Designing a minibinder against a ferritin-like domain-containing protein from Chloroflexota

Target sequence: MRWNISALKFMYNMERFATQIYLTQRRVFDEEWILKKLNAAAENEQEHVNVLRKRILELQGNRSHIGFLFQTAARLLGTIAGIFGKEFVLKVDVFVENRAIKDYGAFLNRVKFDEDTVNLIDRIIADEVFHKETWKSSLEELTGQEEK

Starting binder sequence: MKKEEKKREFYKSAVDELLEIMKDKAKKEGKKFNVSDEEYEKLVDNFAKNAEEFFEIVLLYASIYGLDEKEVRLLILLFFFFFFLVFSLK

A model of the two together, with the target as the first chain:
């Protein structure tokens, strides 16, 4: 088993999950400023999907076949989370980003990658940290507005 | 090769269980449910590809985080449950 390809496929599928959950969550919010952030995050996660798919192929790995399961899970979780309200949705978003940051970092520590792949993963992690901070600040802003 | 034949028999057995569930569902709805030999082989091939990729993820996760046997079994069970759920809704 090629561990570098398996890790990249997992990242690819997590990014497909993230893309879909942010798209699904748009219907929960009326706030244009949050909707813009969800759209931007979904676009960034879709770019991660694209670059990870390309990197897997460059390393002569087989494409992932289970992305539809991750997308379906994202639609279900996003829909269920929406039932519990705007604040809970943003908490789920922080959790999703924390999970990605933890797993991607663990892959870098435990799996052997070439330099180009390490640089790619580092850039993706930096983006996920930015998303996490975006959701944390959005959560504080949303709760502050409602408490007035 | 013999190892690959045993894996394929396992996947066929899993597909057989899925098809039995779908036949029971169709019967309760007053519908007939038939699968051609060609459709059956495609189902087995697709299930095998999905299962093998998921098993690679479980092995990766187990290697990185040190999952015990109970945790590995839970992940595999969740995959089968979720896959059957998604597939049966199609």
């Amino acid at each position: 088993m090629r561990w570098n390809i398996s890790a990249l496929k997992f990242m690819y599928n997590m990014e497909r999950f993230a893309t879909q959950i942010y798209l699904t969550q748009r219907r929960v919010f009326d706030e244009e400023w949050i909707l813009k952030k969800l759209n931007a995050a979904a676009e960034n996660e879709q770019e991660h999907v694209n670059v990870l798919r390309k990197r897997i192929l460059e390393l002569q790995g087989n494409r992932s076949h289970i992305g539809f399961l991750f997308q379906t899970a994202a639609r279900l979780l996003g829909t269920i989370a929406g039932i519990f309200g705007k604040e809970f949705v943003l908490k789920v978003d922080v959790f999703v980003e924390n999970r990605a940051i933890k797993d991607y970092g663990a892959f870098l520590n435990r799996v052997k990658f070439d330099e180009d792949t390490v640089n790619l993963i580092d850039r993706i992690i930096a983006d996920e940290v930015f998303h996490k901070e975006t959701w944390k600040s959005s959560l504080e802003e949303l709760t502050g507005q409602e408490e007035k | 090769m013999k190892k690959e034949e045993k894996k394929r028999e396992f996947y066929k057995s899993a597909v057989d269980e899925l098809l039995e569930i779908m036949k029971d569902k169709a019967k309760k709805e007053g519908k007939k449910f038939n699968v051609s030999d060609e459709e059956y082989e495609k189902l087995v091939d697709n299930f095998a590809k999905n299962a093998e990729e998921f098993f690679e993820i479980v092995l990766l996760y187990a290697s990185i985080y040190g999952l015990d046997e109970k945790e590995v079994r839970l992940l595999i069970l969740l995959f089968f449950f979720f896959f059957f759920l998604v597939f049966s809704l199609k």

All structures and effects here come from computed predictions, not measurements.

The starting binder is our first template, the best design so far. Its Asp37, in helix 2, makes no steady target contact. What does D37P do to predicted affinity?

Result: It leaves it about the same, so the template stays. Proline makes no steady contact either, and the helix seems to tolerate it here.

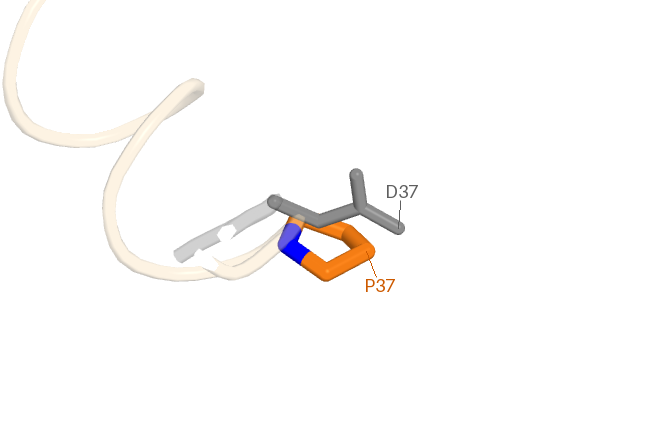
D37P, with no target residue near enough to draw; close-ups show old side chains in gray, new ones in orange and target residues in blue. Dashes in these pictures mark polar contacts in a single prediction; the text goes by what most predictions agree on, which may be fewer bonds.

In binder helix 2, Glu56 rests on the target's Met1, and Leu59 on Met1 and Trp3. Does E56K+L59I raise predicted binding?

Result: No, it lowers it. Both new residues keep the same partners, so the contacts do not explain the loss.

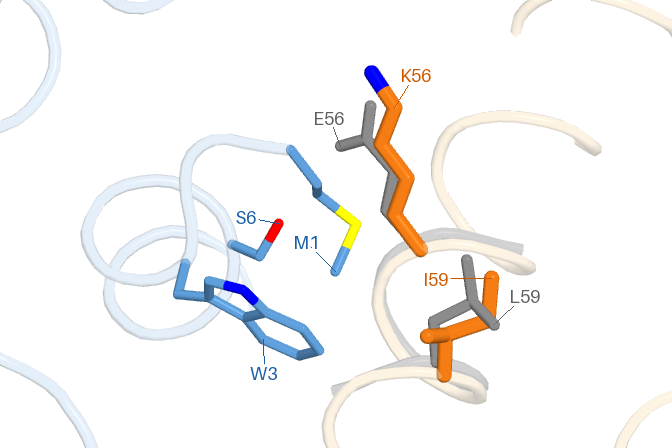
E56K+L59I beside target Met1, Trp3 and Ser6.

In binder helix 3, Phe83 touches the target's Leu69, and Val86 touches Phe68, Leu69 and Thr72. Is F83Y+V86I a predicted downgrade?

Result: No, an upgrade, and it becomes the template. Tyr83 adds target Phe68 and Ile86 keeps valine's partners, while binder Phe82 loses Leu69 and Thr72. The new aromatic contact may help, but neither mutation is tested alone.

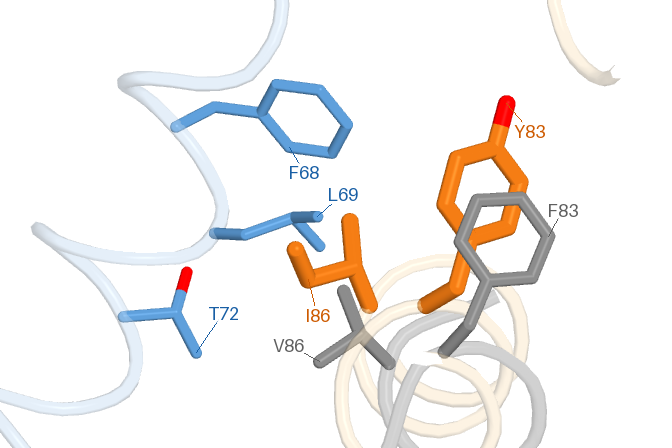
F83Y+V86I with target Phe68, Leu69 and Thr72.

Binder Lys49 lies against the target's His65, Phe82 covers Ala73 and Leu76, and Asp37 has no steady partner. What should we expect from D37P+K49D+F82A?

Result: Probably diminished binding. Pro37 stays clear and Asp49 still meets His65, but Ala82 only grazes Leu69. Uncovering the hydrophobic patch at Ala73 and Leu76 is the likeliest cost.

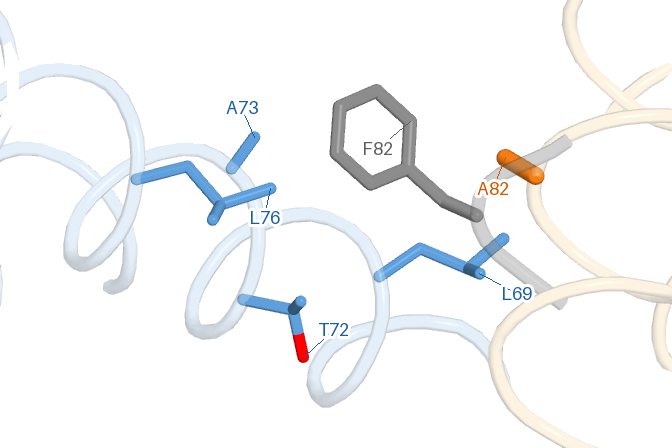
F82A with target Leu69, Thr72, Ala73 and Leu76.

Binder Ile64 sits against the target's Phe107 and Arg110, its backbone hydrogen-bonded to that arginine. Phe79 touches target Leu69. Would you keep I64E+F79V or drop it?

Result: Drop it; predicted binding suffers greatly, and no reliable bound arrangement emerges. A charge beside Phe107 and a smaller side chain at Leu69 could each undermine hydrophobic packing.

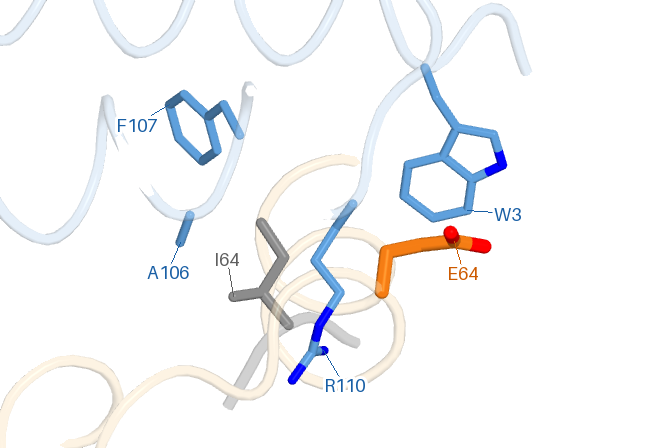
I64E laid onto the template's pose, with target Trp3, Ala106, Phe107 and Arg110.

Binder Phe54 touches the target's Ile66 and Phe70, Ile64 meets Phe107 and Arg110, and Phe82 covers Ala73 and Leu76. Is F54Y+I64L+F82Y a gain or a loss?

Result: A predicted loss. Tyr54 only brushes Ile66, while Leu64 adds Ala106. Tyr82 trades its old packing for Leu69 and hydrogen bonds to the backbone of Leu69 and Ala73. Binder Ser63 leaves Trp3 and gains a backbone bond to Arg110. The new bonds may not repay the lost nonpolar contact.

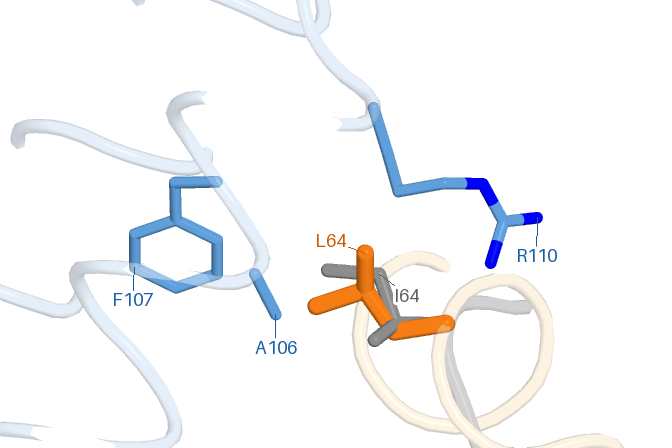
I64L with target Ala106, Phe107 and Arg110.

Binder Ile86 presses on the target's Phe68, Leu69 and Thr72. How does I86A change predicted affinity?

Result: It raises it, giving a new template. Alanine gives up Leu69, but binder Phe81 now reaches target Leu76, and Leu85 reaches Thr72. A small side chain probably lets helix 3 settle so that its neighbors engage.

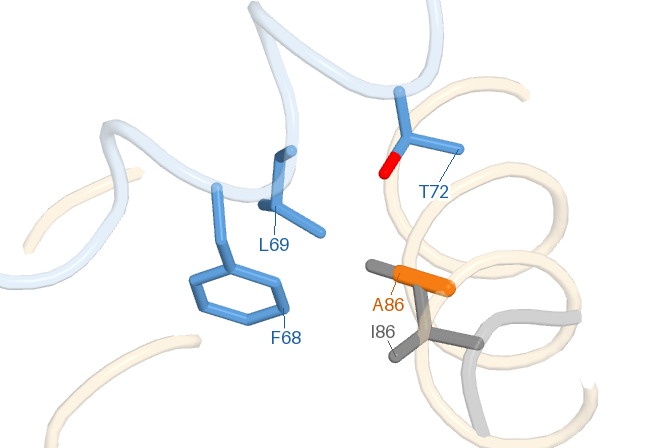
I86A with target Phe68, Leu69 and Thr72.

Binder Asn50 touches the target's Ile66. Glu53 lies against Ser64 and Ile66, hydrogen-bonding to Ser64 and the His65 backbone. Does N50R+E53Q strengthen modelled binding?

Result: No, it weakens it sharply. Both new residues bond to the backbone of this target loop, and binder Glu56 gains a salt bridge to Lys9. But Gln53 lacks the Ser64 bond, binder Tyr61 loses its Arg99 bond and Asp103 packing, and Leu60 leaves Ser6. Gains at the loop may pull helix 2 from its seat elsewhere.

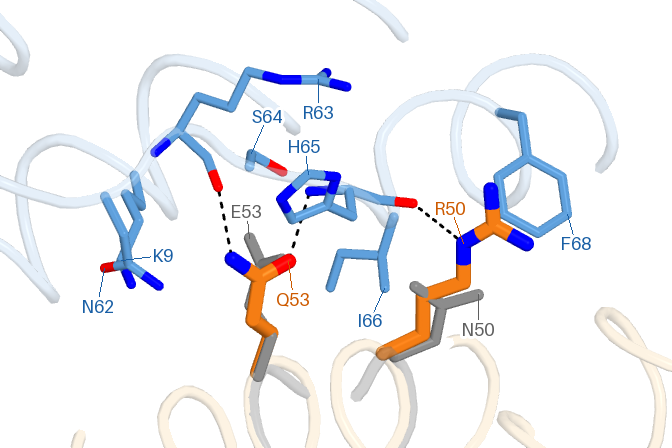
N50R+E53Q with target Lys9, Arg63, Ser64, His65, Ile66 and Phe68.

Binder Phe82 still covers the target's Ala73 and Leu76. Should we count F82L as a step down?

Result: No, it is predicted to be a lateral move, and the template stays. Leucine holds only Ala73, which suggests that a sizable nonpolar side chain suffices without a ring.

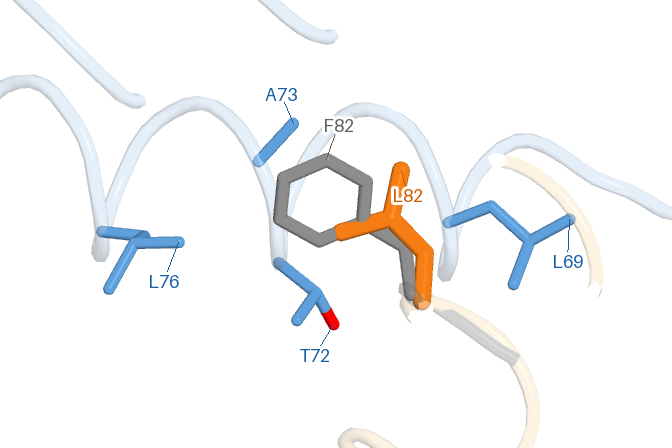
F82L with target Leu69, Thr72, Ala73 and Leu76.

Binder Tyr65 hydrogen-bonds to the target's Arg99 and Asp103 and also touches Lys102. Phe79 meets Leu69, and Tyr83 meets Phe68 and Leu69. What is the expected outcome of Y65L+F79E+Y83K?

Result: Probably much weaker binding, with no dependable placement on the target. Leucine cannot make tyrosine's side-chain hydrogen bonds, and two charges would face a hydrophobic patch; any of these could be responsible.

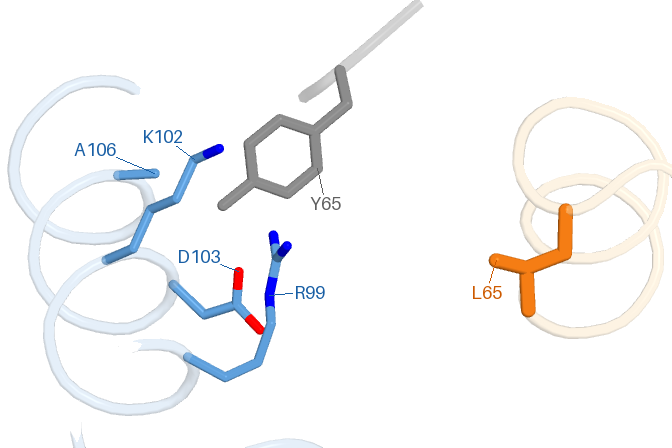
Y65L laid onto the template's pose, with target Arg99, Lys102, Asp103 and Ala106.

Binder Asn50 and Phe54 both touch the target's Ile66, and Glu56 touches Met1. Is N50A+F54Y+E56N one to keep?

Result: Yes; predicted binding improves, and this is the new template. Ala50 only skims His65 and Ile66, while Tyr54 and Asn56 keep the old partners. Binder Ile57 gains target Lys9, and Tyr65 loses its packing against Asp103. These small shifts do not clearly explain the gain or single out a mutation.

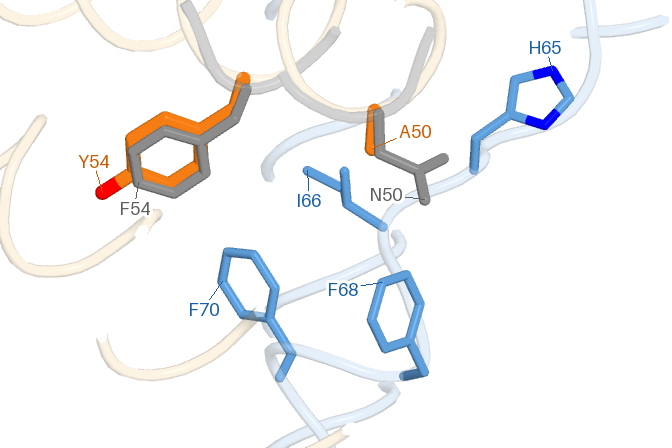
N50A+F54Y with target His65, Ile66, Phe68 and Phe70.

Binder Ile57 contacts the target's Lys9 and Phe10, Ser63 hardly reaches Trp3 and Arg110, and Ala86 sits on Phe68 and Thr72. Does I57V+S63T+A86L gain or lose ground?

Result: It loses, by prediction. Val57 gives up Lys9, while Thr63 engages Trp3. Leu86 adds Leu69, but binder Phe81, Tyr83 and Leu85 each lose a contact. Bulk at 86 may again prop helix 3 away, though the other mutations could contribute.

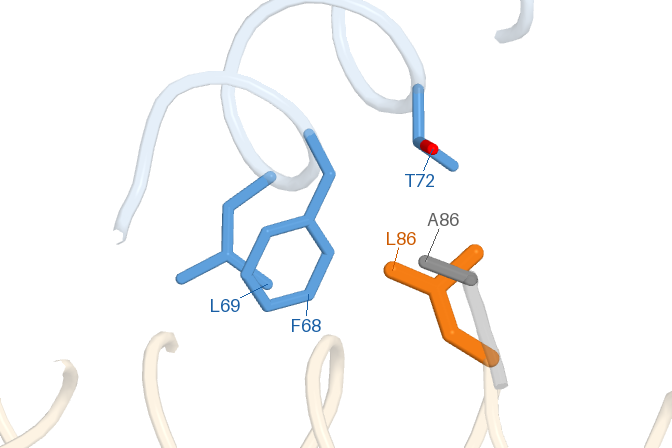
A86L with target Phe68, Leu69 and Thr72.

Binder Glu53 bonds to the target's Ser64 and His65 and lies near Lys9. Leu60 nestles among Trp3, Ser6, Ala7 and Phe107, and Ser63 skims Trp3 and Arg110. What does E53K+L60M+S63Y do to computed affinity?

Result: It reduces it drastically, leaving no convincing complex. Lys53 might repel Lys9, and methionine or tyrosine might crowd the region around Trp3.

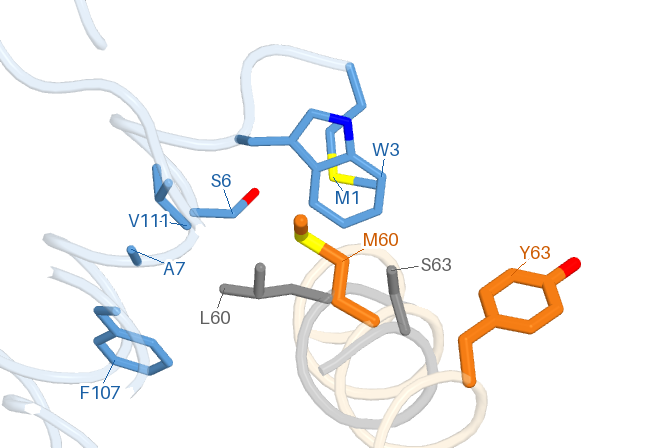
L60M+S63Y laid onto the template's pose, with target Met1, Trp3, Ser6, Ala7, Phe107 and Val111.

Beside Leu60 in that pocket, binder Tyr61 lies on the target's Phe10 and hydrogen-bonds to Arg99 and Asp103. Ala86 touches Phe68 and Thr72. Does L60V+Y61H+A86D improve predicted binding?

Result: No, it worsens it. Val60 picks up Met1 but loses Ser6 and Ala7, and His61 meets Phe10 and Phe107 but makes neither hydrogen bond. Asp86 bonds to Thr72, yet puts a charge beside Phe68. Each is a plausible cost.

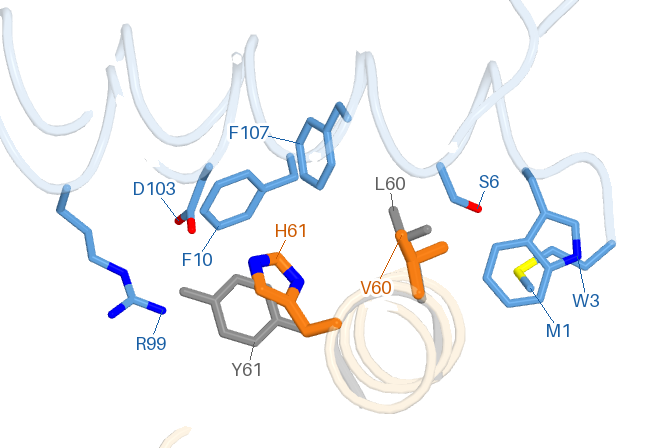
L60V+Y61H with target Met1, Trp3, Ser6, Phe10, Arg99, Asp103 and Phe107.

Binder Asn56 touches the target's Met1, and Leu60 occupies the pocket between Trp3 and Phe107. Would N56F+L60V be a downgrade?

Result: Yes, a large predicted one, with no trustworthy binding position. The previous variant still docked with Val60, so the bulky Phe56, alone or with the underfilled pocket, is suspect.

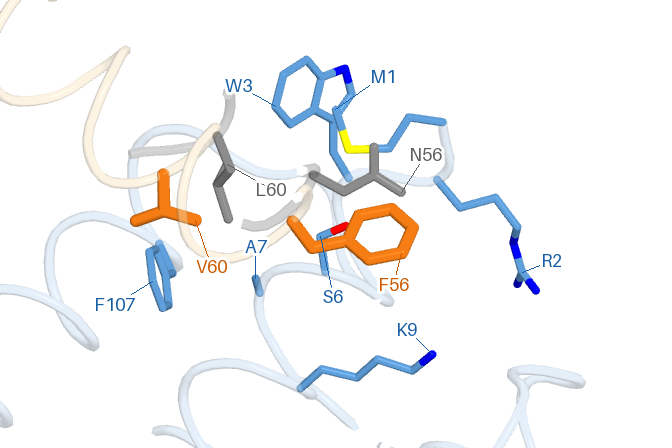
N56F+L60V laid onto the template's pose, with target Met1, Trp3, Ser6, Ala7, Lys9 and Phe107.

Binder Glu53 touches the target's Lys9 and Ile66 while bonding to Ser64 and the His65 backbone. What do you expect of E53Y?

Result: Probably far poorer binding; this one mutation leaves the binder without a credible placement. Glutamate's size and charge seem suited to a polar site that a large, neutral ring fits badly.

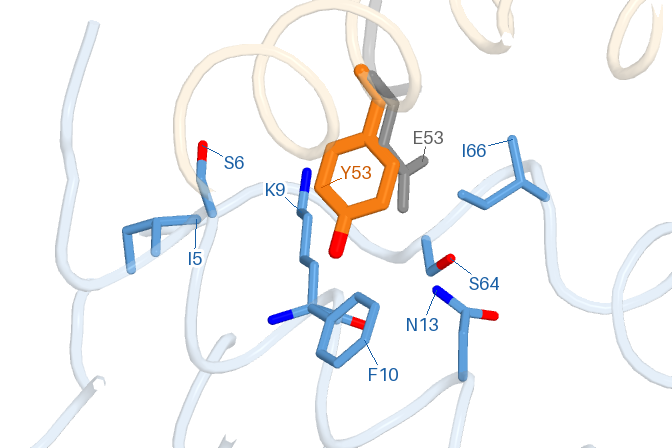
E53Y laid onto the template's pose, with target Lys9, Phe10, Asn13, Ser64 and Ile66.

Binder Lys49 rests on the target's His65, and Lys90, in the terminal loop, has no steady partner. Keep K49D+K90Q or drop it?

Result: It hardly matters for predicted binding, so the template stands. Asp49 retains His65 and Gln90 brushes Phe68. Binder Glu53 gains a hydrogen bond to target Asn13, while Phe81 loses Leu76. Neither lysine appears essential.

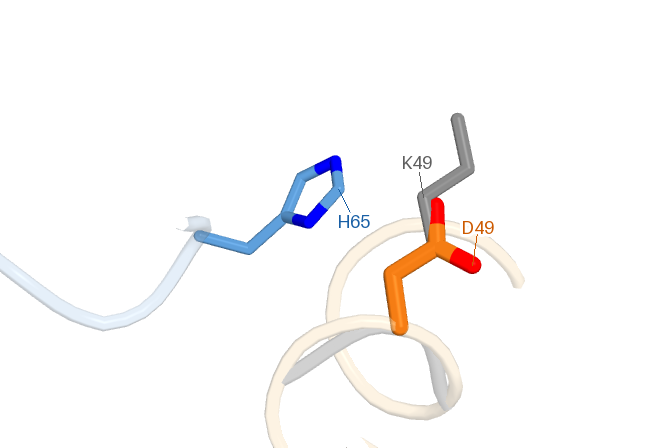
K49D beside target His65.

The best design overall carries N50A+F54Y+E56N+F83Y+V86A. It is predicted to bind far better than the starting binder, with a confidently modelled interface.

Final binder sequence: MKKEEKKREFYKSAVDELLEIMKDKAKKEGKKFNVSDEEYEKLVDNFAKAAEEYFNIVLLYASIYGLDEKEVRLLILLFFFFYFLAFSLK

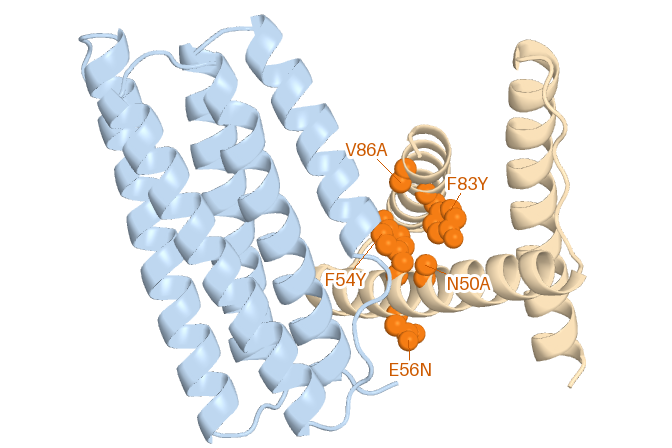
The final complex, with the target pale blue, the binder pale orange and side chains that differ from the start as orange spheres.

What does this target want? On binder helix 2, the predictions favor Glu53 at the target's Ser64 and His65, and tyrosines at 61 and 65 that hydrogen-bond to Arg99 and Asp103. They favor hydrophobic Ile57 on Phe10, Leu60 between Trp3 and Phe107, and Ile64 against Phe107. Apart from Glu53, these preferences rest on combined mutations.

On binder helix 3, the predictions favor a largely nonpolar face for the target's stretch from Phe68 to Leu76: aromatics at 79 and 83, phenylalanine or leucine at 82, and a small alanine at 86 that leaves room for Phe81 and Leu85 to engage. Binder positions 37, 49 and 90 appear tolerant. The predictions argue against replacing Glu53, putting charges on the hydrophobic patches, shrinking Leu60 or Phe82, and buying new hydrogen bonds at the expense of existing packing.